# Mutations in an antibody Fv modelled against a putative heme iron utilization protein

Target, a putative heme iron utilization protein from Actinomycetota (possibly one domain of it): MSNPFTADVIAAITKHMNHDHADDTLLICRGVGGRPTATAARMLTFDGDGGDYAVTVDGTEEEIRIPWERPLRERPEVRPEIVRLYRESAAALHARA

Starting Fv: VH: EVQLLESGGGLVQPGGSLRLSCAASGFIFSLFSMSWVRQAPGKGLEWVSAISSVNGKTYYADSVKGRFTISRDNSKNTLYLQMNSLRAEDTAVYYCAKLHFALDYWGQGTLVTVSS VL: DIQMTQSPSSLSASVGDRVTITCRASQSIDSLLNWYQQKPGKAPKLLIYAASLLESGVPSRFSGSGSGTDFTLTISSLQPEDFATYYCQQSYNFGKLTFGQGTKVEIK

A model of the two together, with the target as the first chain:
């Protein structure tokens, strides 16, 4: 299946998430991404089925994949789904405490 | 339930200083960025400042930069706003808000009046 | 800085009316737009986040739409308790959040 998003859309969203929303990206990887002790994260890329992230745990970087709740096809769908993952991650981390 | 309770408002002369506090409960304070938003009497909402949950980085509206300092103490579940060199135009109700992508919970506000 | 312009600045409507409030950003903010309701003497309350997602506990008569620069808040059937001022706010620039000027909704 081809990626429905162009390279320009992927670059714009990932760059903005990493520059202006790094805290949100880290929380997503800690929660839904299952890396509660992560100290850094960045969004590498995404497609219609999910996003790929680089996550730093105990000084070591690993790549993880976090699926979307449903397949996405268009740019306006991406940010709301990222926000949904953020909120789900906050709830998951709250439950661990 | 999420609760945010601001305190420290009051009457102060121009050029004076005031420190606002916001006591938080009902959520894991250290997980969330926090923000101050103000509203002058009869006016709209104006974002003032935010502080990151991850690295403590601080952000300020141009109207307060260099005069106001946001800080937090995660061990006390408390957000602070140090306001120096106060001006009449800083007169407002100051709200503490939880930054969960959007400002999802707000305190009831504390009034700061800057007047001779 | 990203300027947010709301329209109209005020309106009057009857109970049961459909009400539409618009918000325009000075540059694209994708879907990173939030809506708040504020009643006199009260703190603002989050209604909608990320342009179209309804905050928990908010009545389904509230809906949001738009992306890029143009956004709309709709109240499908205005109720007496919806008398309030409504604000849009962008979260695209985390370091400089900005609000619209507000739209006051009055019930006849």
């Amino acid at each position: 299946m081809s990626n429905p998003f162009t390279a320009d859309v992927i670059a714009a969203i990932t760059k903005h998430m990493n520059h202006d929303h790094a805290d949100d990206t880290l929380l997503i990887c800690r929660g839904v991404g299952g890396r509660p002790t992560a100290t850094a994260a960045r969004m590498l890329t995404f497609d219609g089925d999910g996003g790929d992230y680089a996550v730093t745990v105990d000084g070591t970087e690993e790549e993880i994949r976090i699926p979307w709740e449903r397949p996405l096809r268009e740019r306006p769908e991406v940010r709301p789904e990222i926000v949904r993952l953020y909120r789900e991650s906050a709830a998951a981390l709250h439950a661990r405490a | 339930e999420v609760q945010l309770l601001e305190s420290g408002g009051g009457l102060v002369q121009p050029g004076g200083s005031l420190r606002l506090s916001c006591a938080a409960s009902g959520f894991i304070f250290s997980l969330f960025s926090m923000s101050w938003v103000r509203q002058a009497p009869g006016k709209g909402l104006e974002w003032v400042s935010a502080i990151s949950s991850v690295n403590g980085k601080t952000y300020y509206a141009d109207s307060v930069k260099g005069r106001f300092t946001i800080s937090r103490d995660n061990s006390k579940n408390t957000l602070y706003l140090q306001m120096n060199s106060l001006r009449a135009e800083d007169t407002a109700v100051y709200y503490c808000a939880k930054l969960h992508f959007a400002l999802d919970y707000w305190g009831q506000g504390t009034l700061v009046t800057v007047s001779s | 800085d990203i300027q947010m312009t709301q329209s109209p600045s005020s309106l009057s409507a009857s109970v049961g009316d459909r009400v539409t409030i618009t918000c325009r950003a000075s540059q694209s903010i994708d879907s990173l737009l939030n809506w708040y309701q504020q009643k006199p003497g009260k703190a603002p309350k989050l209604l909608i986040y990320a342009a179209s997602l309804l905050e928990s506990g908010v009545p389904s008569r509230f809906s949001g739409s738009g992306s890029g620069t143009d956004f709309t808040l709709t109240i499908s059937s205005l109720q007496p308790e919806d008398f309030a001022t409504y604000y849009c706010q962008q979260s695209y620039n985390f370091g400089k959040l900005t609000f619209g000027q507000g739209t006051k909704v009055e019930i006849k």

The site is largely helical. One side presents the polar target residues H16, D20, H21, D23 and D24. The other runs from R75 to A97, with arginines (R75, R79, R87) set among P76, P80, V83, Y86 and A90.

Binder residues are marked HC (heavy chain) or LC (light chain), and unmarked residues are the target's. Numbering is sequential along each chain. All structures and binding effects here are predicted from modelled interfaces, not measured. Each candidate is built on and compared with the reference, the best design up to that point.

## LC S31D

LC S31, in CDR-L1, hydrogen-bonds to the backbone of P76 and rests against P80. With aspartate here, predicted binding is much weaker, and the starting design remains the reference. The candidate cannot be placed reliably on the target. A likely reason is that a carboxylate cannot donate a hydrogen bond as serine does, and its charge is poorly accommodated beside the prolines.

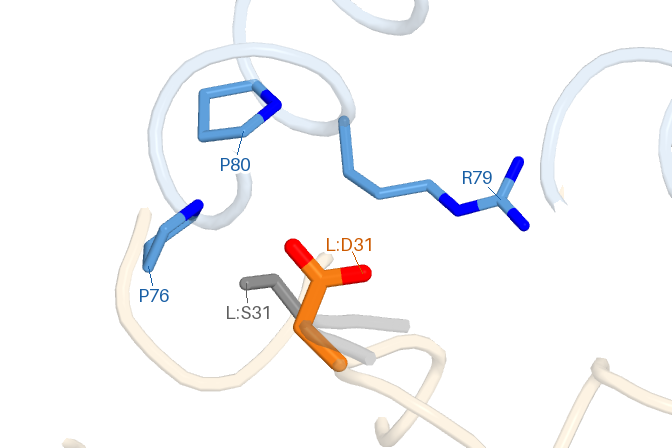
LC S31D with target P76, R79 and P80, showing the old side chain in gray, the new one in orange and target residues in blue. Each close-up shows one of several predicted models, with close polar atoms joined by dashes; the text goes by what most predictions agree on, which may be fewer bonds.

## HC V54T/H100N

HC V54, in CDR-H2, touches D23 and L26, while HC H100, in CDR-H3, lies against Y86 and R87. The modelled interaction gets stronger, and this candidate becomes the reference. HC T54 keeps valine's branched shape and contacts, and adds a hydrogen bond to D23. HC N100 still meets Y86 and R87. The new bond is a plausible source of the gain, but neither mutation is tested alone.

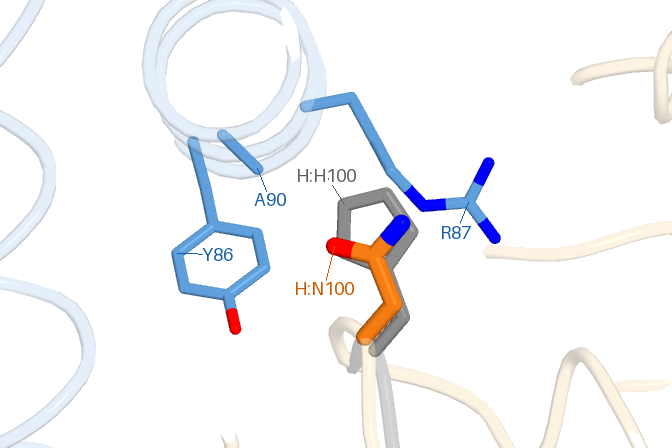
HC H100N with target Y86, R87 and A90.

## LC D30W

LC D30, in CDR-L1, forms salt bridges with R75 and R79. Tryptophan is predicted to destabilize the complex and is not kept. Its ring reaches A12, I13 and H16 as well as both arginines, but the salt bridges disappear, and LC L53 and LC S67 lose touch with P80 and P76. Broader contact apparently does not repay the loss of charge pairing.

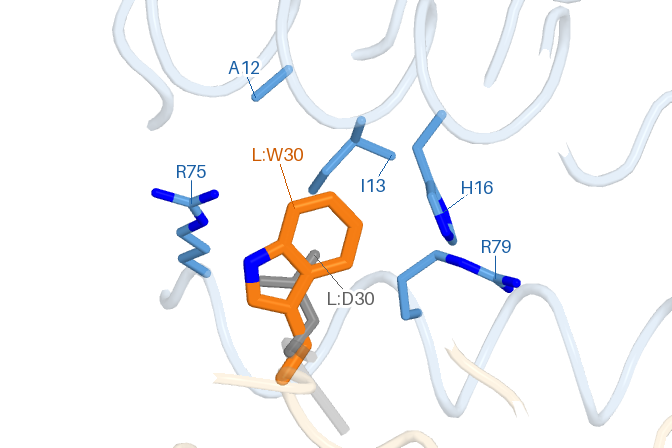
LC D30W with target A12, I13, H16, R75 and R79.

## HC N100L/LC Y92D

HC N100 sits against Y86 and R87. LC Y92, in CDR-L3, lies on H16 and hydrogen-bonds through its backbone to H16 and H21. The modelled interaction gets much weaker, so the reference stands. HC L100 adds contact with A90 and a backbone hydrogen bond to R87. LC D92 pairs with R79 but leaves the histidines, and LC S91 also loses its backbone bond to H21. Disruption along the histidines may outweigh the gains, though either mutation could be responsible.

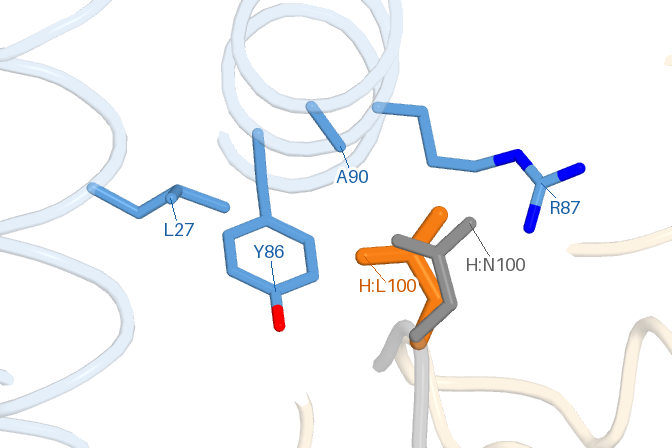
HC N100L with target L27, Y86, R87 and A90.

## HC F32L/LC L32F

HC F32, in CDR-H1, contacts A90, and LC L32, in CDR-L1, contacts R79. Swapping their side chains is predicted to destabilize the complex severely, and both mutations are dropped. HC L32 only grazes Y86. LC F32 extends to H16 and H21, while neighbouring LC S31 loses its bond to P76. The swap may leave a gap on one side and crowd the other.

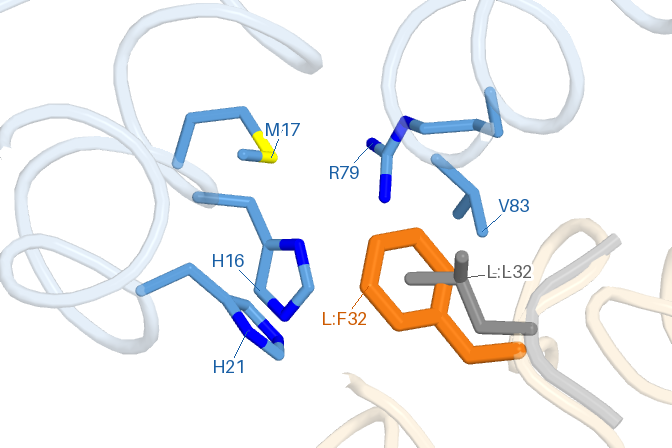
LC L32F with target H16, M17, H21, R79 and V83.

## HC T54I/N100D

HC T54 hydrogen-bonds to D23 and touches L26, and HC N100 adjoins Y86 and R87. Predicted binding is far weaker, and the reference is unchanged. The Fv adopts a different pose, with HC I54 against M17, H21, D24 and Y86, and HC D100 paired with R75 and R79. Removing the hydroxyl and adding a charge may together disfavor the original arrangement.

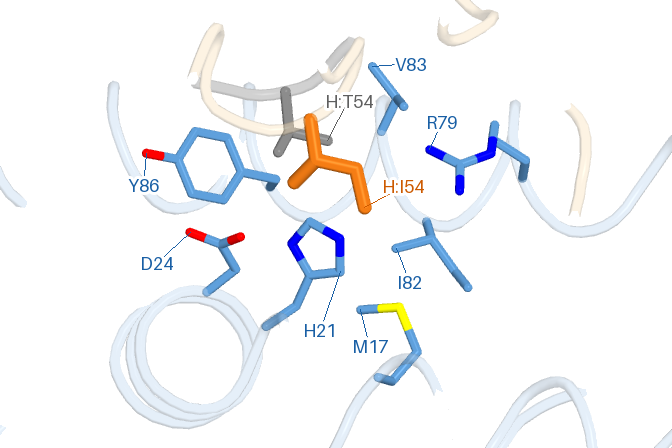
HC T54I with target M17, H21, D24, R79, I82, V83 and Y86, with the previous binder superposed on the new pose.

## HC N100R

This candidate changes only HC N100, the neutral neighbour of Y86 and R87. The modelled interaction gets weaker, and asparagine stays. HC R100 touches the same residues but brings positive charge close to R87. Repulsion probably outweighs the hydrogen bonds to D23 gained by HC S53 and the HC T54 backbone.

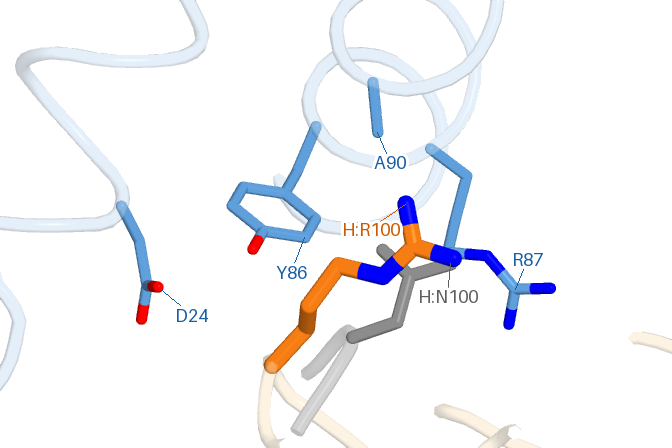
HC N100R with target D24, Y86, R87 and A90.

## HC S33N/LC N93K

HC S33, in CDR-H1, hydrogen-bonds to D23, whereas LC N93, in CDR-L3, only brushes D20. The pair is predicted to stabilize the complex and is carried into the new reference.

HC N33 lies against D23 without the hydrogen bond, and LC K93 remains marginal to D20. Elsewhere, HC F32 gains L27 and HC F101 gains H21 and D24, while HC I28, HC T54 and HC N100 lose contact with H94, L26 and R87, respectively. Better seating of the phenylalanines, or lysine's attraction to the acidic patch, could contribute. The mutated residues' own contacts do not explain the result.

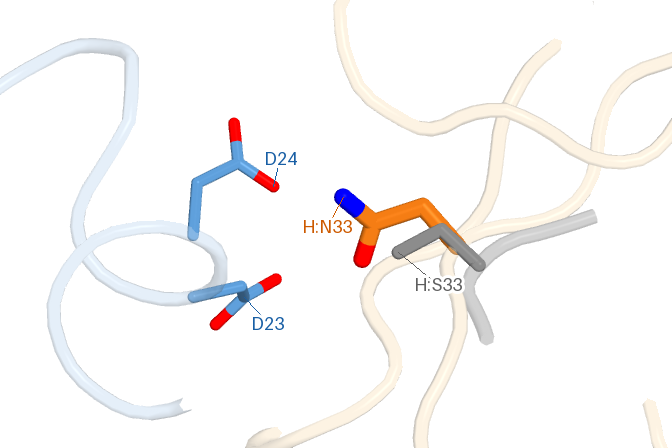
HC S33N with target D23 and D24.

## LC L32Y/A50K

LC L32 touches R79, and LC A50, in CDR-L2, sits against P80 and V83. With both enlarged, predicted binding is much weaker, and neither change is retained. No dependable pose emerges. Crowding is a reasonable guess, consistent with the earlier candidate containing LC L32F, and lysine also brings positive charge toward an arginine-rich surface.

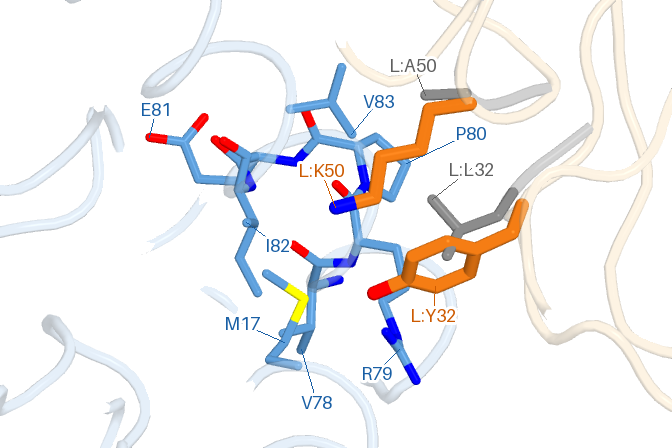
LC L32Y/A50K superposed on the earlier pose, with target M17, V78, R79, P80, E81, I82 and V83.

## LC Y92W

LC Y92 rests on H16, with its backbone bonded to H16 and H21. The modelled interaction gets weaker with tryptophan, so tyrosine is retained. LC W92 preserves those contacts and adds R79, but LC F94 loses its backbone bond and other contact with D20, and HC F32 leaves L27. Although some HC contacts return, the larger ring seems to shift CDR-L3 unfavorably.

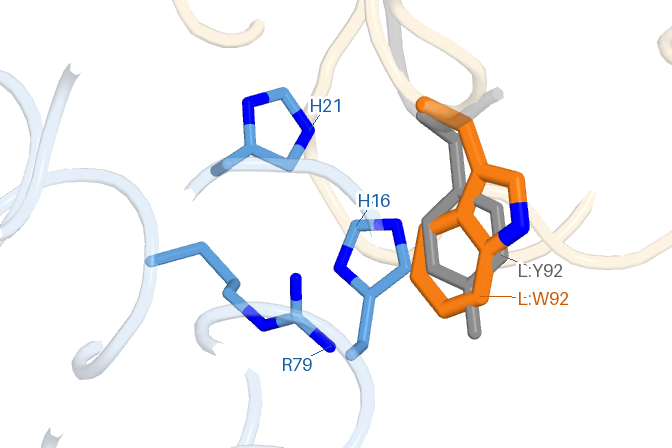
LC Y92W with target H16, H21 and R79.

## LC Y92L

Leucine now replaces the same tyrosine beside H16 and H21. It is predicted to destabilize the complex substantially and is discarded. LC L92 holds on to H16 but loses the backbone bond to H21, and LC F94 loses its bond to D20. Together with the other variants here, this suggests that tyrosine's size and shape help position the loop backbone.

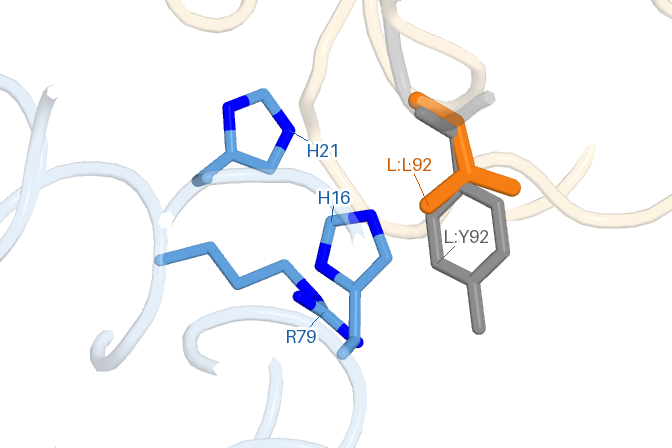
LC Y92L with target H16, H21 and R79.

## HC F101Y/LC S91D

HC F101, in CDR-H3, nestles among M17, H21, D24, V83 and Y86. LC S91, in CDR-L3, makes a backbone hydrogen bond to H21. Predicted binding is weaker, leaving the reference in place. HC Y101 retains only V83 and Y86. LC D91 keeps the bond to H21, but LC F94 disengages from D20. The added hydroxyl may fit the pocket poorly, or the new carboxylate may be repelled by the target's aspartates.

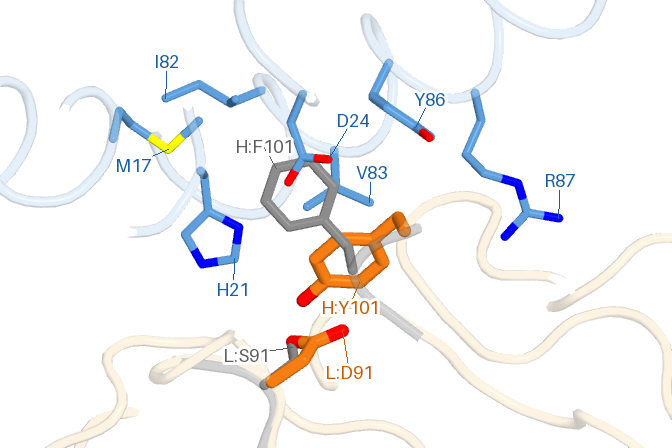
HC F101Y/LC S91D with target M17, H21, D24, I82, V83, Y86 and R87.

## HC G26L/LC D30I

HC G26, in CDR-H1, lies at the fringe near H94, and LC D30 pairs with R75 and R79. The modelled interaction gets far weaker, and the candidate is set aside. HC L26 remains peripheral, LC I30 keeps only nonionic contact with R79, and HC F101 withdraws from H21 and D24. As with LC D30W, the missing salt bridges are a likely cause, although replacing a flexible glycine may add to the cost.

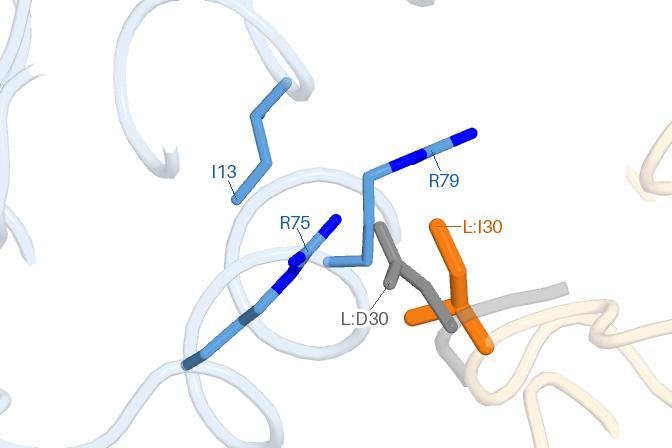
LC D30I with target I13, R75 and R79.

## HC A102M

HC A102, in CDR-H3, has no consistent contact with the target. Methionine is predicted to stabilize the complex, and this candidate becomes the reference. HC M102 reaches R87, probably filling unused space with a flexible, uncharged side chain. Other contacts improve too: HC N33 hydrogen-bonds to D23, HC N100 hydrogen-bonds to D24, and HC F101 reaches I82.

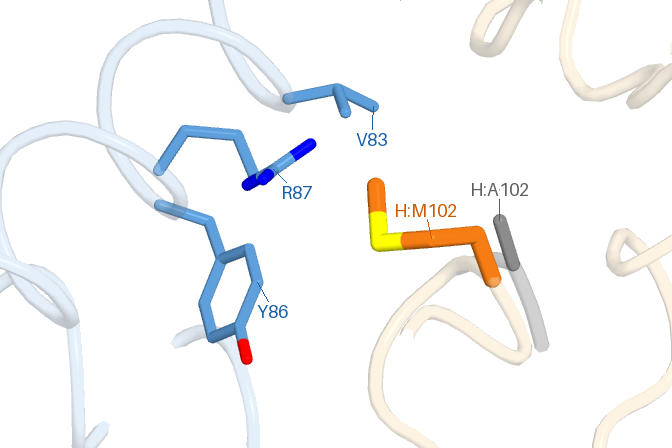
HC A102M with target V83, Y86 and R87.

## HC I28E/LC S31V

HC I28, in CDR-H1, now only skims L93 and A97. LC S31 bonds to the P76 backbone and touches P80. Predicted binding is weaker, and neither mutation is adopted. HC E28 stays at the margin. LC V31 contacts R79 and P80 but cannot make serine's hydrogen bond, and the contacts of LC A50 with P80, LC Y92 with H21 and HC F101 with I82 also lapse. The result fits a need for the hydroxyl, as LC S31D suggests, though a cost from HC I28E is not excluded.

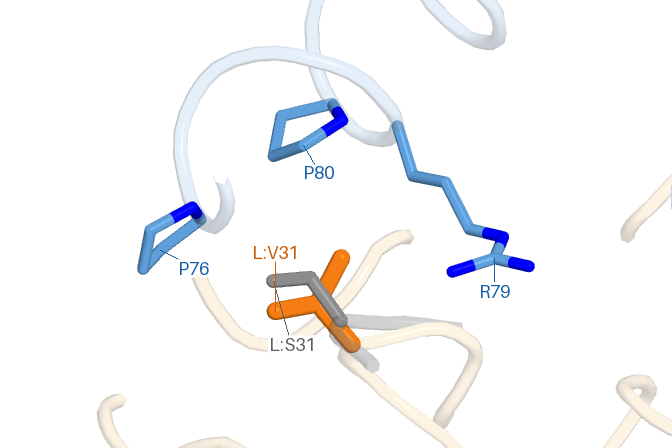
LC S31V with target P76, R79 and P80.

## The resulting design

The best design overall carries HC S33N/V54T/H100N/A102M and LC N93K. Its interface is modelled with confidence, and its predicted binding is much stronger than that of the starting Fv.

Final Fv: VH: EVQLLESGGGLVQPGGSLRLSCAASGFIFSLFNMSWVRQAPGKGLEWVSAISSTNGKTYYADSVKGRFTISRDNSKNTLYLQMNSLRAEDTAVYYCAKLNFMLDYWGQGTLVTVSS VL: DIQMTQSPSSLSASVGDRVTITCRASQSIDSLLNWYQQKPGKAPKLLIYAASLLESGVPSRFSGSGSGTDFTLTISSLQPEDFATYYCQQSYKFGKLTFGQGTKVEIK

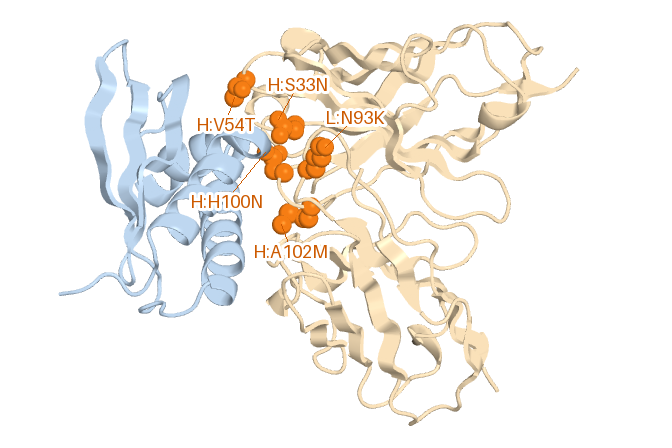
The final complex, with the target in pale blue, the binder in pale orange and side chains that differ from the start as orange spheres.

## What the predictions favor

Around D23 and D24, the predictions favor compact, neutral hydrogen-bond donors: HC N33, HC S52, HC T54 and HC N100. Beside them, HC F101 fills the pocket bounded by M17, H21, I82, V83 and Y86, HC F32 covers L27, Y86 and A90, and HC M102 supplies a long nonpolar side chain against R87.

The arginines are best met by acidic residues, with LC D30 facing R75 and R79, and LC E55 (never varied) facing R87. The proline patch favors a small hydroxyl at LC 31, and tyrosine at LC 92 best supports the CDR-L3 backbone bonds to H16, D20 and H21.

The predictions argue against removing the LC D30 charge, placing arginine at HC 100, or assuming that nearby arginines make an extra aspartate welcome. Added bulk at LC 32 and LC 50 also looks unfavorable, though it is tested only in paired mutations. Extra contact helps where it fills vacant space, and tends to hurt where it displaces an established hydrogen bond or salt bridge.